Biochemist: The site on this target, an AhpD family alkylhydroperoxidase core domain protein from Actinomycetes, mixes acidic and amide side chains with a few hydrophobic ones along helices and a loop. How does a nanobody repay the cost of stripping water from so polar a surface?

The target sequence is: MENTSDNRFDNGMEVRRAVMSDAYVDNAIASTTGTDSEALQNHVTATVWGSVWTREGLSRRDRSLLNIGMLVALRANEELRGHVRGALTNGLTREEITEAIIQASGYCGAPAALSAMKVAQEVLDAELGPKS

The starting nanobody is: QVKLEESGGGLVQAGGSLRLSCAASGRTGSIYSGGWFRQTPGKERELVAAIVAKSGYTHYADSVKGRFTISRDNAKSTVYLQMNSLKPEDTAVYYCAARFEGERTSYWGPGTQVTVSS

Structural biologist: Generally by replacing that water with well-placed hydrogen bonds while covering the nonpolar patches. All the structures and binding changes here come from computer prediction, with none measured at the bench. Numbering runs sequentially along each chain, without an antibody scheme.

Biochemist: What does the swap S55M do in the nanobody's CDR2?

Structural biologist: Predicted binding is greatly reduced. The serine hydrogen-bonds to target D26, whereas the mutant has no reliable docked structure to inspect. Methionine is longer and has no hydroxyl to offer a carboxylate, which may be the trouble.

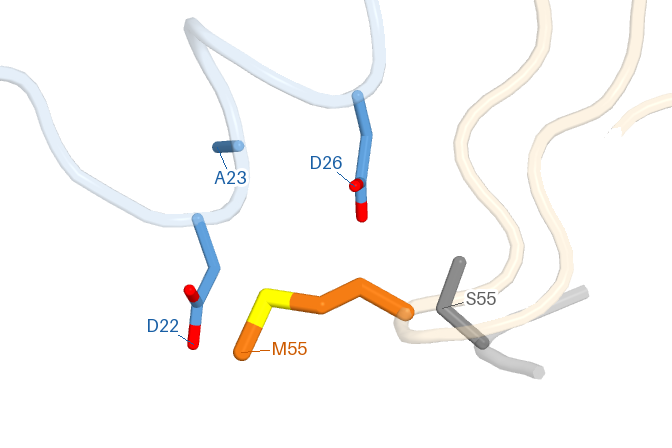
The S55M swap near target D22, A23 and D26, with the old side chain in gray, the new one in orange and target residues in blue. Only one of the repeated predictions is pictured each time, with dashes for its possible hydrogen bonds; only those that persist from model to model count as bonds in the text.

Biochemist: And T105S, in CDR3?

Structural biologist: That leaves predicted binding essentially unchanged. Either residue only grazes target E38, so threonine's extra methyl seems to matter little. The starting nanobody remains the best design so far.

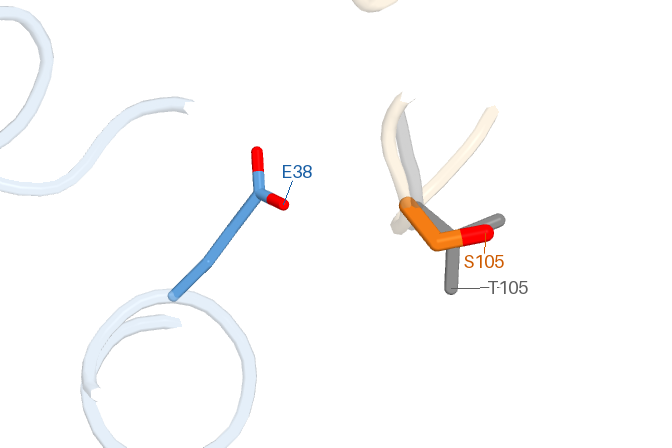
The T105S swap beside target E38.

Biochemist: What about S33G in CDR1?

Structural biologist: Predicted binding is sharply reduced. The nanobody's S33 hydrogen-bonds to T33 in the target's loop, and the glycine mutant cannot be placed with confidence. Glycine removes the hydroxyl and loosens the backbone, and either could be responsible.

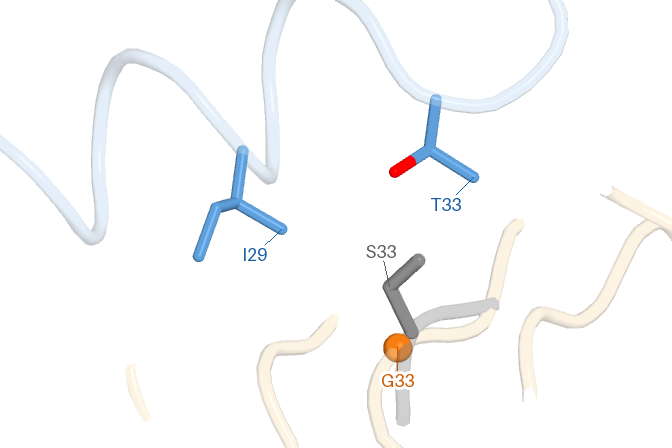
The S33G swap with target I29 and T33.

Biochemist: How does R104N fare in CDR3?

Structural biologist: Its predicted binding is reduced. Arginine forms a salt bridge with target D6, lies against target F9 and N42, and has a backbone hydrogen bond to N42. Asparagine keeps only the backbone bond. The nanobody's Y32 picks up F9 and its R99 settles against N42, but these apparently fail to replace the long, charged side chain.

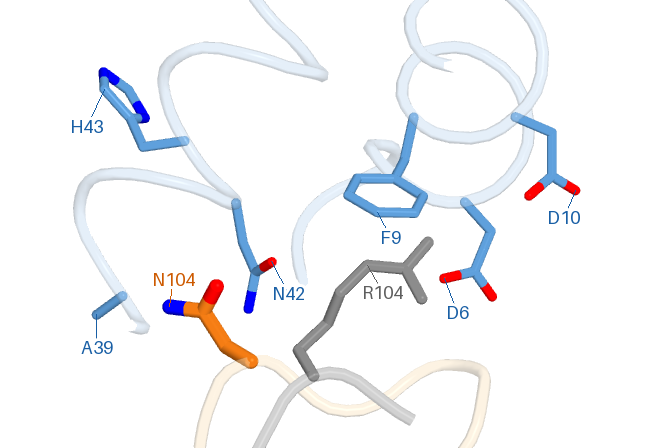
The R104N swap with target D6, F9, D10, A39, N42 and H43.

Biochemist: Back in CDR1, what happens with Y32E?

Structural biologist: The swap reduces predicted binding. Tyrosine rests on target I29, which glutamate hardly reaches, and the nanobody's V52 loses contact with target A30. Its R99 gains a salt bridge to target E38, yet that is not enough. A carboxylate is probably a poor substitute for an aromatic ring over a hydrophobic side chain.

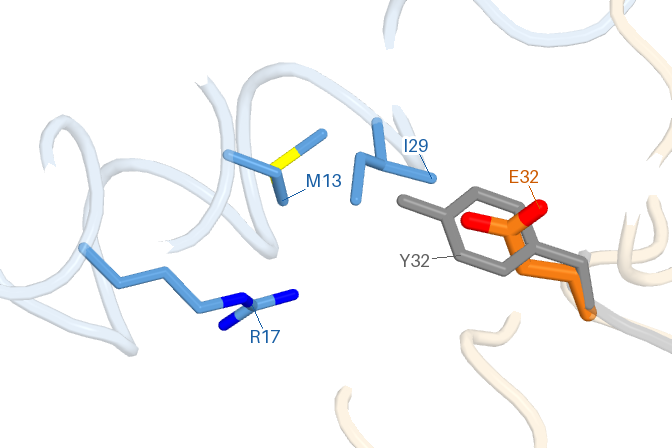
The Y32E swap with target M13, R17 and I29.

Biochemist: And Y57T, in CDR2?

Structural biologist: Predicted binding is about unchanged. Tyrosine covers target D26, N27 and A30 and hydrogen-bonds to N27. Threonine still meets D26 and N27 but gives up A30 and the hydrogen bond, while the nanobody's R104 lies less closely against target N42. Those contacts look dispensable here, though with no gain the tyrosine stays.

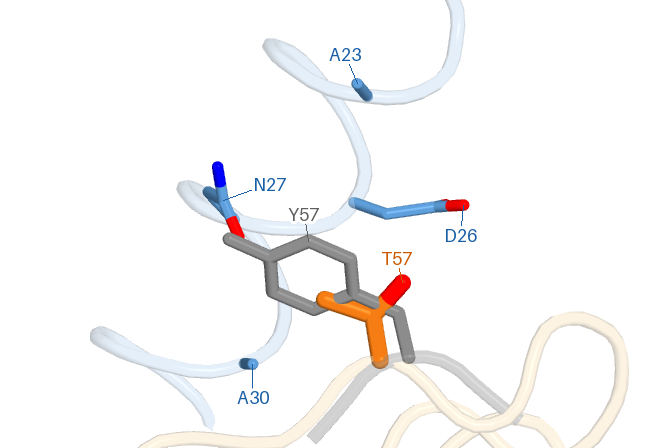
The Y57T swap with target A23, D26, N27 and A30.

Biochemist: What comes of S106T in CDR3?

Structural biologist: A reduction in predicted binding. Both residues hydrogen-bond to target E38, so the losses lie elsewhere: the nanobody's V52 leaves target A30, and its R104 loses the backbone bond to target N42. The branched side chain may shift how the nanobody sits, although the local contacts do not explain the result.

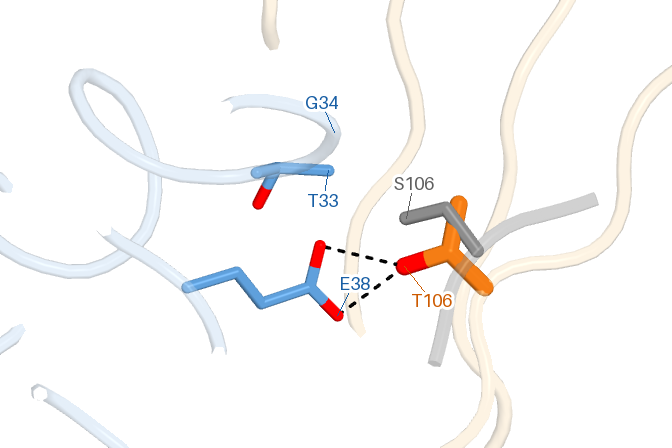
The S106T swap with target T33, G34 and E38.

Biochemist: How about S55R?

Structural biologist: Predicted binding is reduced here too. In place of serine's hydrogen bond, arginine makes salt bridges to target D22 and D26 and leans on D22. However, it also approaches the positive charge of target R17, and the nanobody's H59 loses target S31. Repulsion and bulk may outweigh the new attractions, so pairing with an acid is no guarantee of a gain.

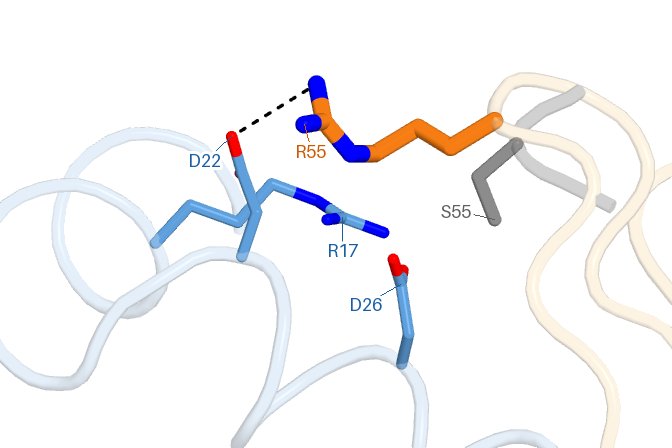
The S55R swap with target R17, D22 and D26.

Biochemist: What does R99Q do in CDR3?

Structural biologist: It improves predicted binding. Arginine hydrogen-bonds to target N42. Glutamine keeps a bond to N42, adds one to target E38 and nestles against that glutamate. Its shorter, neutral side chain can both donate and accept hydrogen bonds, which plausibly suits an acid and an amide lying together. This mutant becomes the best design so far, and R99Q is carried forward.

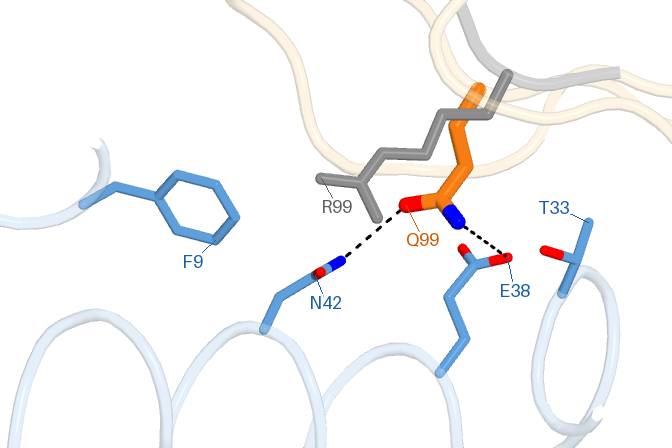
The R99Q swap with target F9, T33, E38 and N42.

Biochemist: On that background, what about S55G?

Structural biologist: Predicted binding is much reduced, and no trustworthy arrangement of the complex emerges. Glycine cannot supply serine's side-chain hydrogen bond to target D26. Since it adds no bulk, crowding alone is unlikely to explain this position's sensitivity.

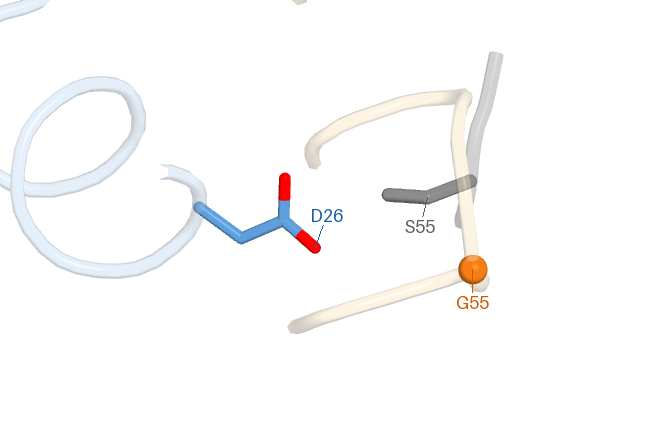
The S55G swap beside target D26.

Biochemist: And Y32H?

Structural biologist: There is a large reduction in predicted binding. Histidine keeps tyrosine's contact with target I29 and adds target M13. Elsewhere, though, the nanobody's F37 loses target T35, its Q99 fits less closely against target E38, and its R104 leaves target F9. Its E101 also comes near target D10, acid against acid. As with glutamate, a smaller, more polar residue here seems to unsettle the wider interface.

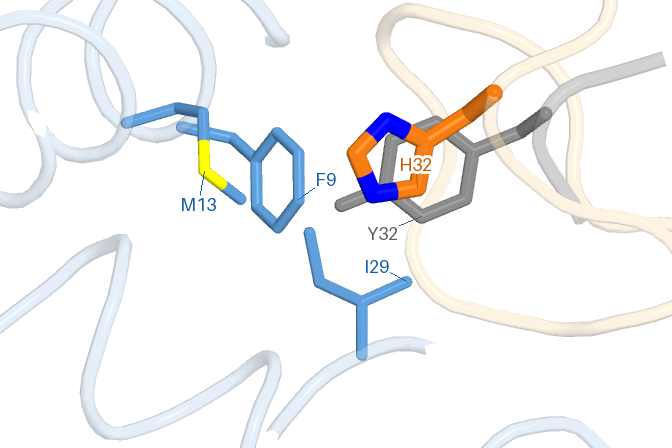
The Y32H swap with target F9, M13 and I29.

Biochemist: What is the result for R104K?

Structural biologist: Predicted binding is strongly reduced. In the best design so far, arginine no longer shows the salt bridge to target D6, but it still lies against target F9 and N42, with its backbone bond to N42. The lysine mutant gives no dependable model of the complex. Taken with asparagine, this suggests that arginine's reach and flat guanidinium group matter, and that positive charge alone is insufficient.

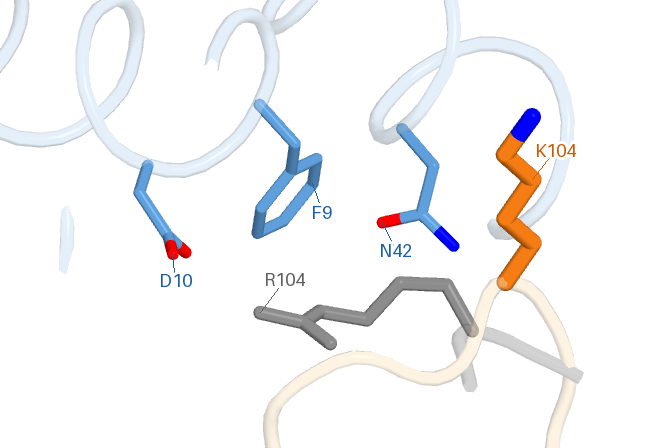
The R104K swap with target F9, D10 and N42.

Biochemist: How does S55P turn out?

Structural biologist: With greatly reduced predicted binding. The mutant's position on the target is too uncertain to read contacts from. Proline lacks the hydroxyl that serine offers target D26, and it restricts the backbone, which could also distort CDR2.

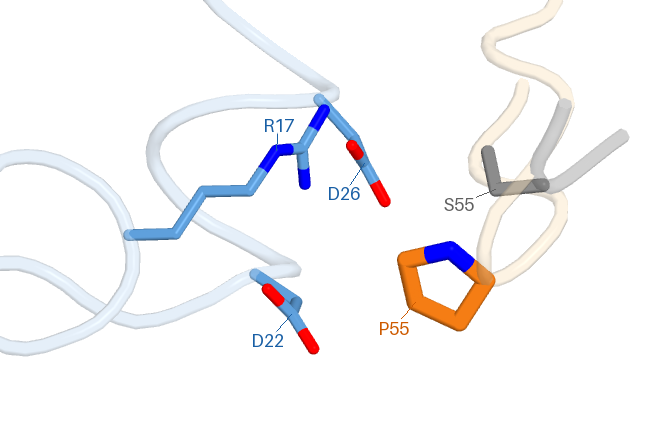
The S55P swap with target R17, D22 and D26.

Biochemist: What about A50G, also in CDR2?

Structural biologist: Predicted binding is improved. Alanine presses against target A30, whereas glycine just brushes it, and the nanobody's framework L47 gains contact with target S31. Removing the methyl may let this helix settle more comfortably against the surrounding residues. A50G joins R99Q in the best design so far.

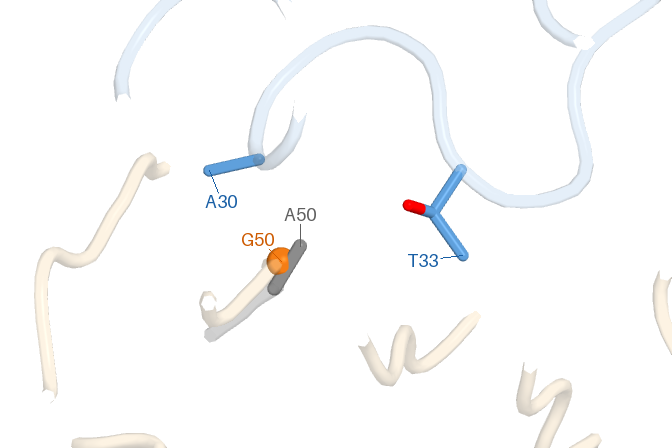
The A50G swap with target A30 and T33.

Biochemist: With both in place, what does Y57F do?

Structural biologist: It leaves predicted binding practically unchanged. Phenylalanine stays against target D26 and N27, trades target A30 for A23, and loses the hydrogen bond to N27. That agrees with the threonine mutant, suggesting that this bond contributes little. The swap is not carried forward.

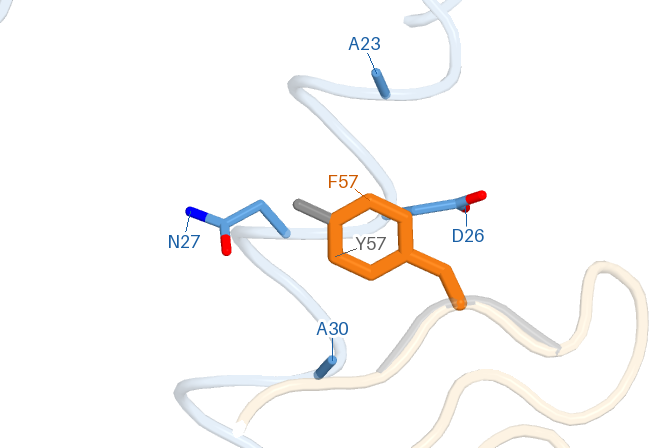
The Y57F swap with target A23, D26, N27 and A30.

Biochemist: And S55A?

Structural biologist: Predicted binding is reduced. Serine's hydrogen bond to target D26 gives way to a faint contact. Alanine is essentially serine without its hydroxyl, so this is the cleanest evidence that the hydroxyl helps. The other swaps here remove it too, while also changing bulk, charge or backbone freedom.

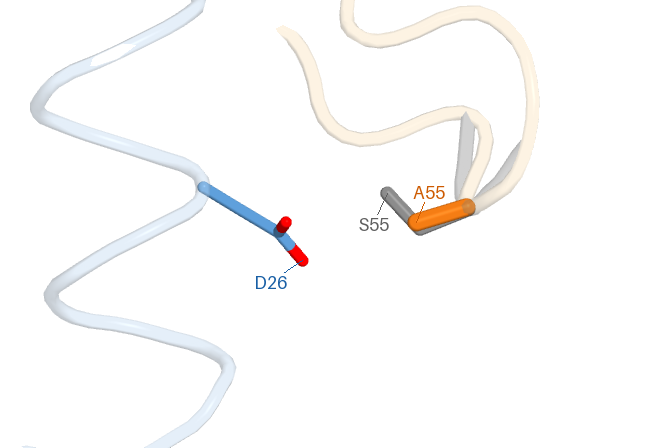
The S55A swap beside target D26.

Biochemist: Which design is best overall?

Structural biologist: The nanobody carrying R99Q and A50G. Its predicted binding is greatly improved over the start, and its interface is modelled with confidence.

Its sequence is: QVKLEESGGGLVQAGGSLRLSCAASGRTGSIYSGGWFRQTPGKERELVAGIVAKSGYTHYADSVKGRFTISRDNAKSTVYLQMNSLKPEDTAVYYCAAQFEGERTSYWGPGTQVTVSS

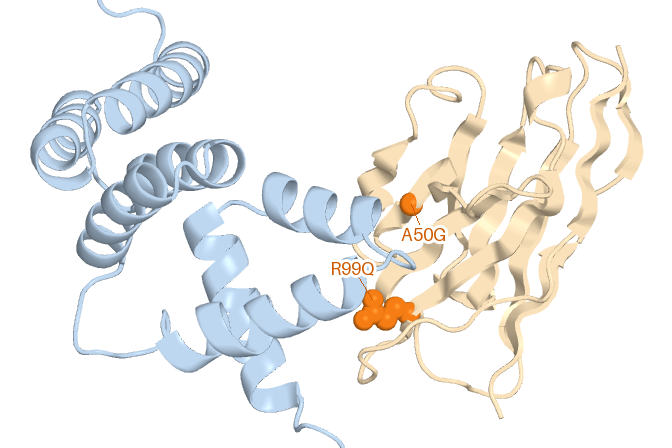
The whole final complex, with the target in pale blue, the nanobody in pale orange and the changed positions, 50 and 99, as orange spheres.

Biochemist: So what does this target want from a binder?

Structural biologist: The predictions favor small hydroxyl side chains at the nanobody's S55, S33 and S106, bonding to target D26, T33 and E38 respectively. They favor a neutral amide at Q99, between target E38 and N42, along with tyrosine at position 32 over target I29 and arginine at 104 against target F9 and N42. Glycine is preferred to alanine at 50, facing target A30, while positions 57 and 105 tolerate the substitutions tried.

The nanobody's V52 and H59 cover the helix around target A30, and its framework F37, L47 and W108 meet the stretch from target S31 to T35, though no swap tests them. The changes to avoid are removing the hydroxyl at 55 or 33, branching at 106, smaller polar residues at 32, and lysine or asparagine at 104. On this acidic site, the predictions favor a well-fitting side chain over one that merely carries the opposite charge.